# Side-chain substitutions at a nanobody interface with MamA

## The target and its site

MamA is a magnetosome protein from the magnetotactic bacterium Paramagnetospirillum magneticum. The site considered here spans several helices and two loops, where exposed nonpolar side chains lie beside positively charged ones. The binder is a 124-residue nanobody (VHH). All structures and binding changes are computed, and none comes from a laboratory measurement.

Target sequence: MSSKPSDILDEVTLYAHYGLSVAKKLGMNMVDAFRAAFSVNDDIRQVYYRDKGISHAKAGRYSQAVMLLEQVYDADAFDVDVALHLGIAYVKTGAVDRGTELLERSLADAPDNVKVATVLGLTYVQVQKYDLAVPLLIKVAEANPINFNVRFRLGVALDNLGRFDEAIDSFKIALGLRPNEGKVHRAIAFSYEQMGRHEEALPHFKKANELDEGASV

Starting binder sequence: QVQLQESGGGLVQPGGSLRLSCAASGFTFSDSPMSWVRQAPGEGREWVSDILRRGDITFYADSVKGRFTIARDNVKNTLYLLMDSLKSDDTAVYYCARVNVEDDDGFEPQYDHWGQGTQVTVSS

Co-folded model of the target and the binder:
Amino acid sequence: MSSKPSDILDEVTLYAHYGLSVAKKLGMNMVDAFRAAFSVNDDIRQVYYRDKGISHAKAGRYSQAVMLLEQVYDADAFDVDVALHLGIAYVKTGAVDRGTELLERSLADAPDNVKVATVLGLTYVQVQKYDLAVPLLIKVAEANPINFNVRFRLGVALDNLGRFDEAIDSFKIALGLRPNEGKVHRAIAFSYEQMGRHEEALPHFKKANELDEGASV
Amino acid sequence: QVQLQESGGGLVQPGGSLRLSCAASGFTFSDSPMSWVRQAPGEGREWVSDILRRGDITFYADSVKGRFTIARDNVKNTLYLLMDSLKSDDTAVYYCARVNVEDDDGFEPQYDHWGQGTQVTVSS
């Protein structure tokens, strides 16, 4: 064994010589070593694509997320985190039907998963399926009462279904979280108007106009 | 710098009552929704209650509804949790937390500051 090889042999070459020496001694250990290295490389690739793909999705790089997560998604070995982020990325890249279908499957496999219910409920509002959105978003709001986007979109869905009192309640909570959102003031004002409650709508219209002028940026 | 300091924990018998306080400083308290979160030994964090900035809108976990009351005093910059009809299942470290309404990934509430916690122990 060369204990201190010259510059011709580096540390990589020394480890290769050691491995070959052991493999010659036993013959079958070389095949086992190759299989182990091959298996670790495949597992590392799968973990890399999964983790990188989820990271892209969280950062709003949805096209990159789709490219990576499609390669690791397995309907038979269902991974809810992969399915959730791929479903989001499909919706955000315009593949709304594929995203919705994946999110519906994810919820069926994990009915109590609040993250899946949140994304699916918000997606149903986006595609104007308000009757499907409301029960999911109510359940989500019970588990996470202080999510602004959920409260605002629940209000929108309720208003579109003619449930104006409930819509106003959701919009008030949204304003309690973010009081200077002109879109929420406008939405609650429209709900009041639908109920003939003009005096209650007026301050919200005024506030929305003030915020639009201030936000003319 | 933001500081949250809980007090009022202790040992109490089942059916007893406690009032927790959280003194807030280093930020405009009246602009922030606040929460109570608890952690029992060997368990994850469990959300208890929320209160919005004006104190007029509150939420409670099902496990504490009707027994606990969240309140705030925006003049004294203090958050409260009034706990009645305490059970052994309420034994935990109780934290006050400031809600970060601007850092929202759309799925779960984000807390940007936590107190050190106060121990509540309910045993006979």
């Amino acid at each position: 064994m060369s204990s201190k090889p010259s510059d011709i042999l580096d540390e990589v070459t020394l480890y290769a010589h050691y491995g070959l020496s052991v493999a010659k001694k036993l013959g079958m250990n070389m095949v086992d070593a190759f299989r182990a290295a091959f298996s670790v490389n495949d597992d590392i690739r799968q973990v890399y694509y999964r983790d990188k793909g989820i990271s892209h999705a969280k950062a709003g790089r949805y096209s990159q997320a789709v490219m990576l997560l499609e390669q690791v998604y397995d309907a038979d070995a269902f991974d809810v985190d992969v399915a959730l982020h791929l479903g989001i990325a499909y919706v955000k890249t315009g593949a709304v039907d594929r995203g919705t279908e994946l999110l519906e499957r994810s919820l069926a496999d994990a009915p109590d998963n609040v993250k899946v219910a949140t994304v699916l409920g918000l997606t149903y509002v986006q595609v104007q399926k308000y009757d499907l959105a409301v029960p999911l978003l109510i359940k989500v709001a019970e588990a996470n009462p202080i999510n602004f986007n959920v409260r605002f979109r629940l209000g929108v869905a309720l208003d579109n279904l003619g449930r104006f009192d409930e819509a106003i309640d959701s919009f008030k909570i949204a304003l309690g979280l973010r009081p200077n959102e002109g879109k929420v003031h406008r939405a609650i004002a429209f709900s009041y108007e639908q109920m003939g409650r003009h005096e209650e709508a007026l301050p919200h219209f005024k506030k929305a106009n003030e915020l639009d002028e201030g936000a003319s940026v | 710098q933001v500081q949250l300091q809980e007090s009022g924990g202790g040992l109490v018998q089942p059916g007893g009552s406690l009032r927790l306080s959280c003194a807030a400083s280093g930020f405009t308290f009246s602009d922030s929704p606040m929460s109570w979160v608890r952690q029992a030994p060997g368990e994850g964090r469990e959300w208890v209650s929320d209160i919005l900035r004006r104190g007029d809108i509150t939420f409670y976990a099902d496990s504490v509804k009707g027994r606990f009351t969240i309140a705030r005093d925006n003049v004294k910059n203090t958050l409260y949790l009034l706990m009645d009809s305490l059970k052994s299942d309420d034994t935990a470290v109780y934290y006050c937390a400031r809600v970060n309404v601007e850092d929202d990934d759309g799925f779960e509430p984000q807390y940007d500051h936590w107190g050190q916690g106060t121990q509540v122990t309910v045993s006979s």

Numbering is sequential along each chain and follows no antibody scheme. In the starting design, the binder's CDR2 loop lies against target P145, I146, I173, G176, L177 and P179, while framework residue W47 rests on target P145. CDR3 shares target I146 and L177, reaches a helical patch around target T118 and V119, and forms salt bridges with target K115 and R178. Each trial makes substitutions in the current lead, initially the starting design, and is compared with it.

## CDR2 and CDR3 beside target residues 173–179

In trial 1, introducing R53→F is expected to weaken binding. Binder R53 lies against target P179, but the phenylalanine variant has no reliably modelled placement, so its contacts cannot explain the loss. A rigid aromatic ring may suit this spot less well than a flexible, charged chain. R53 is retained.

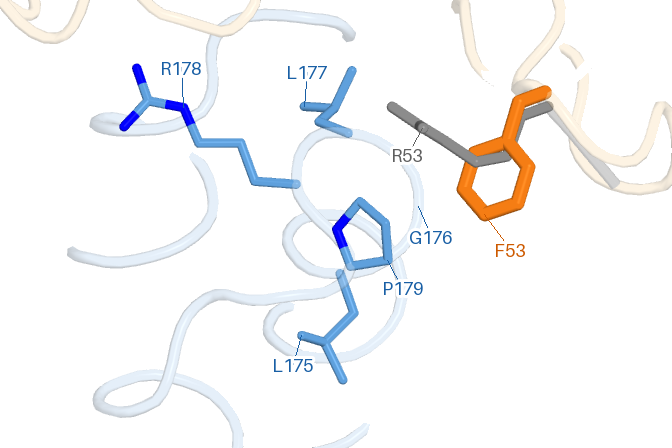
R53→F near target G176, L177 and P179, with the old side chain in gray, the new one in orange and target residues in blue. Dashes in these pictures mark polar contacts in a single prediction; some don't hold up in repeat predictions, and the text doesn't count them.

Trial 2 tests R53→P, and predicted binding holds about steady. Proline gives up the contact with target P179 and only grazes target G176. Elsewhere, binder D104 loses its salt bridge to target R178, while binder D105 gains one to target K92. These changes may offset each other, and the P179 contact appears dispensable. The current lead is unchanged.

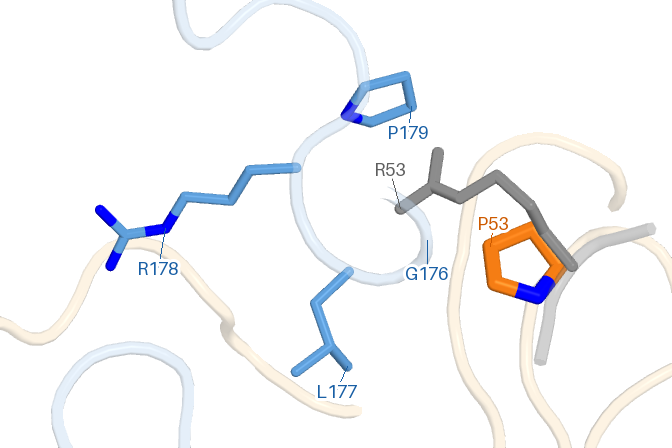
R53→P beside target G176, L177, R178 and P179.

In trial 3, the predicted affinity conferred by V101→Q/G106→D trails that of the current lead. Glutamine replaces valine's nonpolar contact with target L177 by a hydrogen bond to that residue's backbone. Both positions keep their backbone hydrogen bonds, 101 to target R178 and 106 to target N147. Several contacts form elsewhere, but binder F59 leaves target I146 and binder F107 trades target I88 for L122. Removing water from two more polar side chains may be costly, although neither substitution is isolated. The pair is discarded.

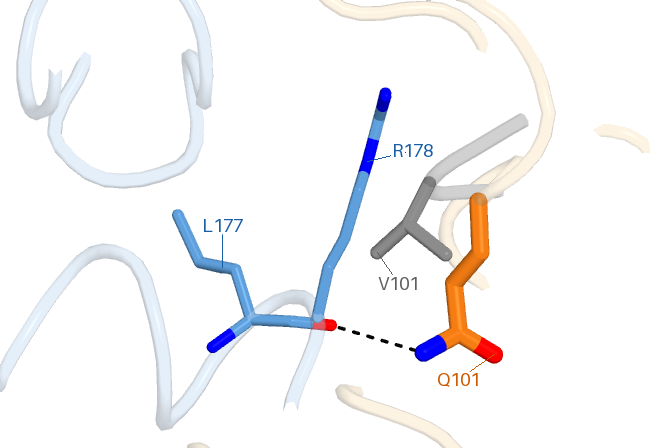
V101→Q beside target L177 and R178.

When D50→F/L52→F enters the binder in trial 4, predicted affinity falls sharply. Binder D50 originally rests on target I146, and binder L52 fits against target I173, G176 and L177. The variant cannot be placed with confidence. Two neighbouring rings plausibly overcrowd a closely fitted surface, and neither is kept.

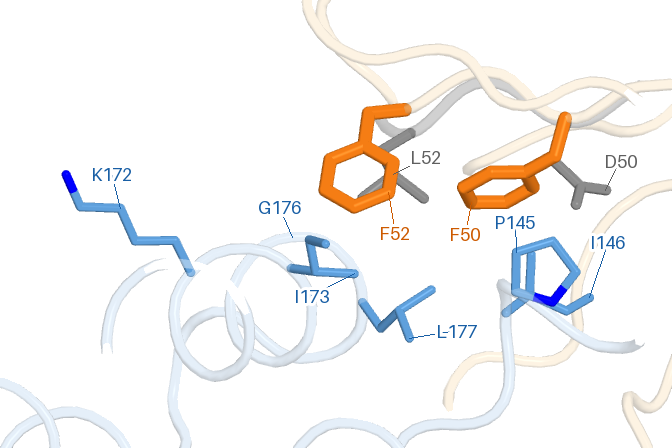
D50→F/L52→F with target I146, I173, G176 and L177.

## CDR3 along the helical patch and the N144–N147 loop

In a word, the prediction for V99→I/F107→H/P109→V in trial 5 is worse, and by a wide margin. In the current lead, binder V99 and P109 both contact target I146, while binder F107 covers target I88, T118 and V119. No dependable arrangement emerges for the variant. Histidine may be too polar for the patch, and losing proline may loosen the loop, but the three effects cannot be separated. The starting design stays in place.

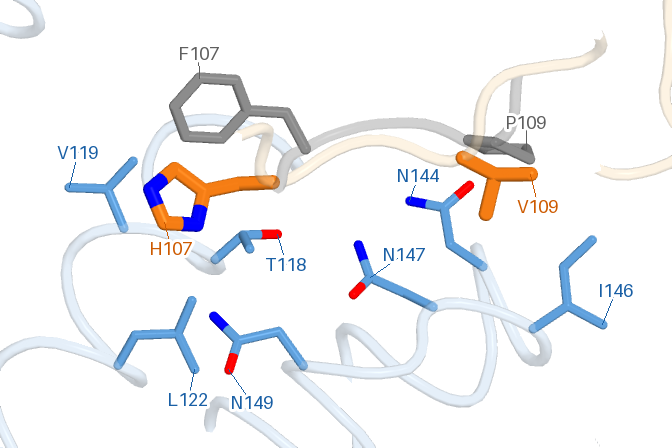
F107→H/P109→V with target T118, V119, N144 and I146.

Trial 6 gives mutant R54→G/V101→Q/F107→L, with predicted binding roughly preserved. Position 54 makes no lasting target contact before or after, and Q101 keeps only the backbone bond to target R178. Leucine at 107 meets target L84, I88 and V119, which suggests that an aliphatic chain can serve this patch. Binder D103 and Q110 gain hydrogen bonds to target N147 and N144, respectively, while binder positions 106 and 107 lose theirs and some nearby packing lapses. The gains and losses appear to balance, and the variant is not adopted.

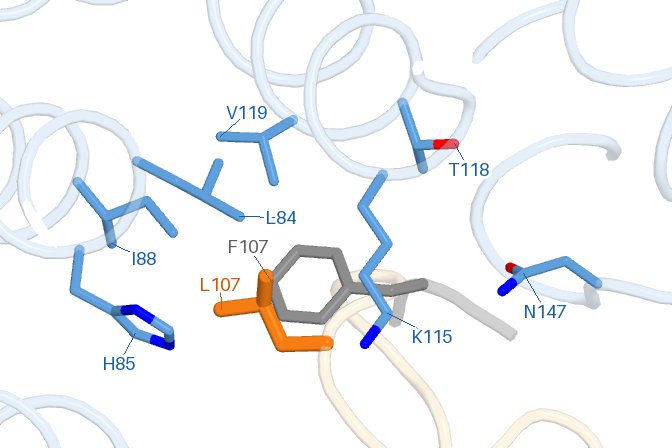
F107→L among target L84, I88, T118 and V119.

In trial 7, adding V101→Q/G106→A/F107→L should make binding tighter, according to the model. Binder Q101 now hydrogen-bonds to the backbone of target I146 and F148, and it retains its backbone bond to target R178. Binder A106 preserves the bond to target N147. Binder L107 settles against target K115, T118 and V119, without phenylalanine's links to target I88 and N144.

This variant differs from that of trial 6 only in having A106 and keeping R54. Alanine may steady the loop by allowing fewer backbone shapes than glycine, but that comparison does not isolate it. All three substitutions enter the current lead.

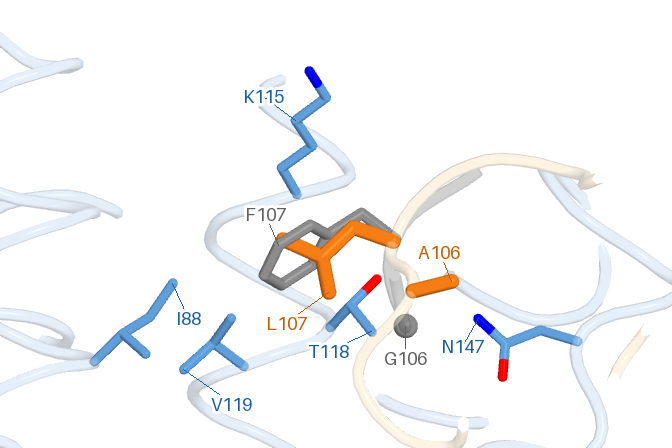
G106→A/F107→L with target K115, T118, V119 and N147.

Trial 8 tries P33→Y/I57→W/P109→H, and modelled binding drops. In CDR1, Y33 keeps proline's contact with target L177 and adds a hydrogen bond to its backbone. Binder W57 covers target K172 and I173, where isoleucine only brushed I173, and binder H109 adds target I146 to an existing contact with target N144. However, binder D62 now lies close to target E142. Repulsion between these acids, or the loss of two rigid prolines, may outweigh the added contacts. The substitutions are dropped.

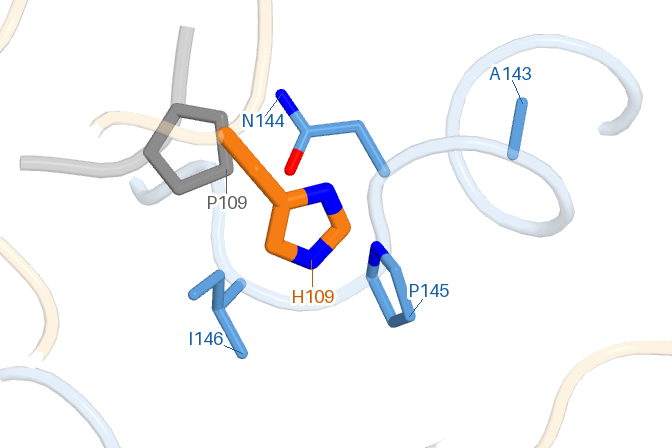
P109→H beside target A143, N144, P145 and I146.

In trial 9, the computed affinity conferred by L107→Y/Y111→T falls far short of the current lead's. Binder L107 occupies the helical patch, whereas binder Y111 only skims target I146. The variant's position on the target is uncertain. Tyrosine may bring a hydroxyl into a poorly suited environment, or Y111 may be needed to support the shape of CDR3. Neither substitution is retained.

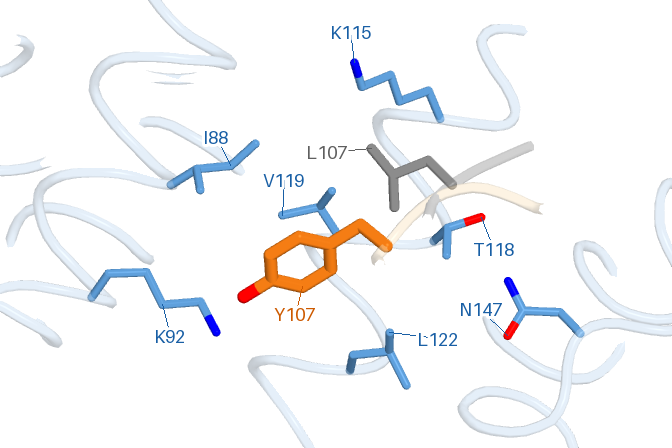
L107→Y among target I88, K115, T118 and V119.

When D103→W/D104→Q is introduced in trial 10, expected affinity falls steeply. Tryptophan exchanges a glancing contact with target R178 for packing and a hydrogen bond at target N147. Glutamine keeps the backbone bond to target N149 but loses aspartate's salt bridge to target R178. Nearby, binder A106 loses its bond to target N147, and binder L107 shifts from target K115 and T118 toward I88. Lost charge pairing and a displaced loop are both plausible causes. Both aspartates stay.

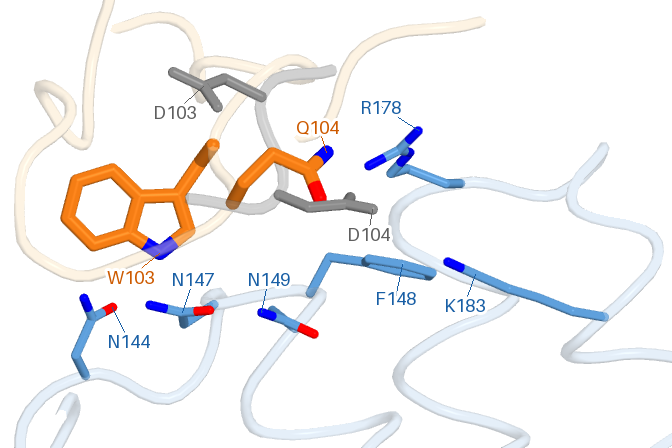
D103→W/D104→Q with target N147, N149 and R178.

## The CDR loops around target L177 and I146

The one-word prediction for P33→V/E102→D in trial 11 is better. Valine lies against target L177 as proline did, and the shorter acid at 102 gives up a marginal contact with target R178. These contacts do not explain the gain, and neither substitution can be credited alone. Both are carried forward.

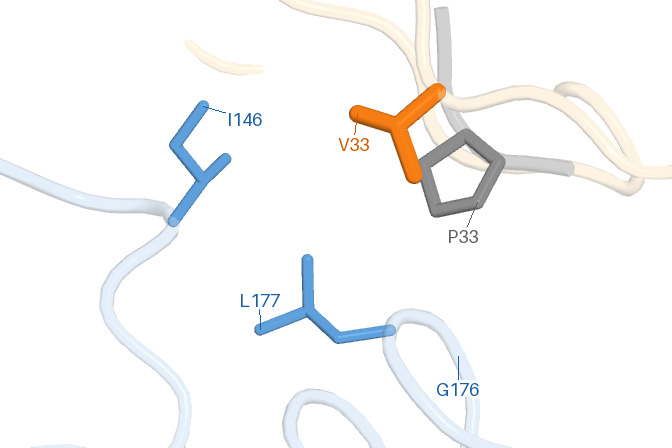
P33→V near target I146, G176 and L177.

Trial 12 gives mutant R53→L/F59→W, with predicted binding diminished. In the current lead, binder R53 contacts target P179 and hydrogen-bonds to the backbone of target L177. Leucine keeps the former contact, but its side chain cannot make the bond. Tryptophan at 59 retains target P145, I146 and I173 but loses target R151. Either loss could contribute, and R53 and F59 remain.

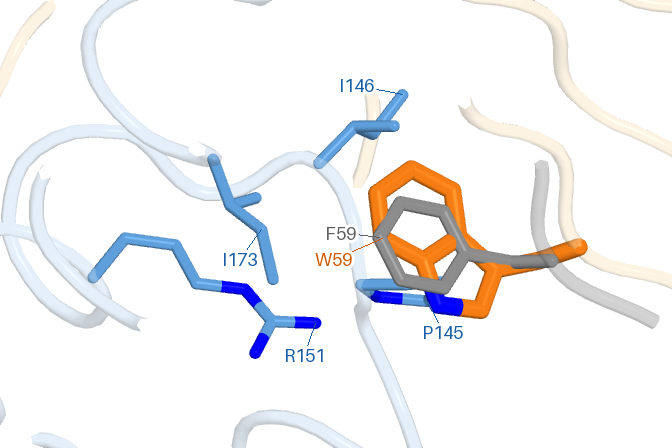
F59→W among target P145, I146, R151 and I173.

In trial 13, adding Q101→L is predicted to tighten binding. By this stage, the glutamine side chain hydrogen-bonds to the backbone of target L177. Leucine replaces that bond with nonpolar packing against the same residue and keeps the backbone bond to target R178. Because the substitution stands alone, the gain belongs to it, probably because leucine covers a hydrophobic surface without the cost of burying an amide. L101 joins the current lead.

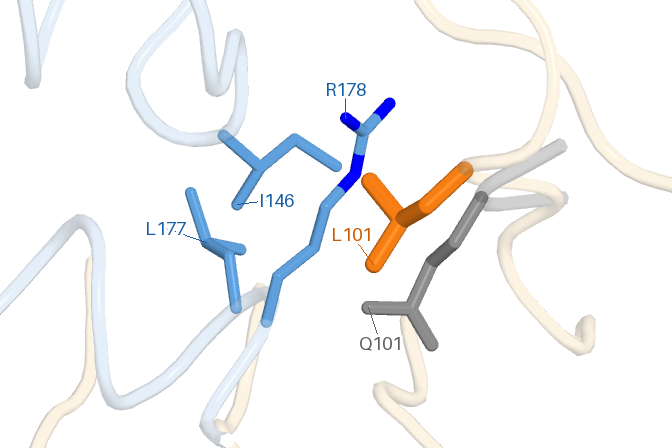
Q101→L with target I146, L177 and R178.

Trial 14 tests D50→W/D103→L, and computed binding drops markedly. Local contacts change little: position 50 still meets target I146, and position 103 still grazes target R178. Elsewhere, binder V33 loses target L177, binder L107 loses target V119, and the salt bridge from binder D105 to target K92 breaks. The bulky tryptophan may shift the whole binder, although removing two negative charges could also matter. The pair is discarded.

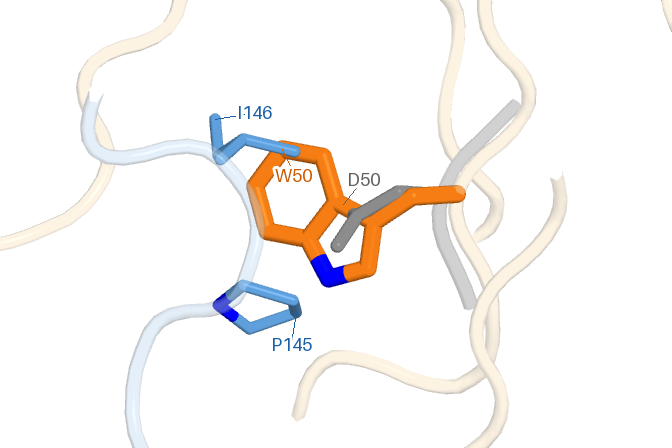
D50→W beside target P145 and I146.

## The whole interface

The best design overall comes from trial 13. It carries P33→V/V101→L/E102→D/G106→A/F107→L relative to the start and is predicted to bind far better, with a confidently modelled interface.

Final binder sequence: QVQLQESGGGLVQPGGSLRLSCAASGFTFSDSVMSWVRQAPGEGREWVSDILRRGDITFYADSVKGRFTIARDNVKNTLYLLMDSLKSDDTAVYYCARVNLDDDDALEPQYDHWGQGTQVTVSS

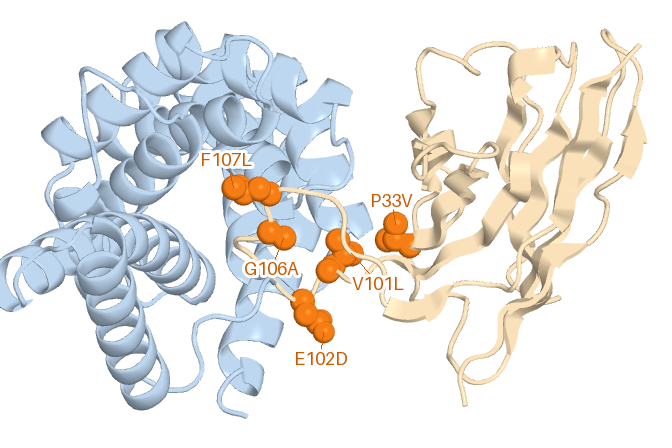
The final complex, with the target in pale blue, the binder in pale orange and side chains that differ from the start as orange spheres.

The predictions favor a binder that covers three largely nonpolar areas of MamA. Around target L177, they favor modest aliphatic side chains, here V33, L52 and L101, with leucine preferred to glutamine at 101. The surface formed by target P145, I146 and I173 is covered by binder W47, D50, I57, F59 and V99, with P109 alongside on target N144. The patch at target K115, T118 and V119 accepts leucine at binder position 107, next to a small A106 whose backbone bonds to target N147.

Around these areas, the favored design keeps acidic D104, D105 and E108 opposite target R178, K92 and K115, respectively, and R53 donates a hydrogen bond to the backbone of target L177. The predictions disfavor phenylalanine at 53. They also disfavor combinations that enlarge CDR2 residues to bulky aromatics, put histidine or tyrosine at 107, or remove the aspartates at 50, 103 or 104, although the individual effects are unresolved. Overall, they favor closely fitting nonpolar side chains and preserved charge pairs over added bulk.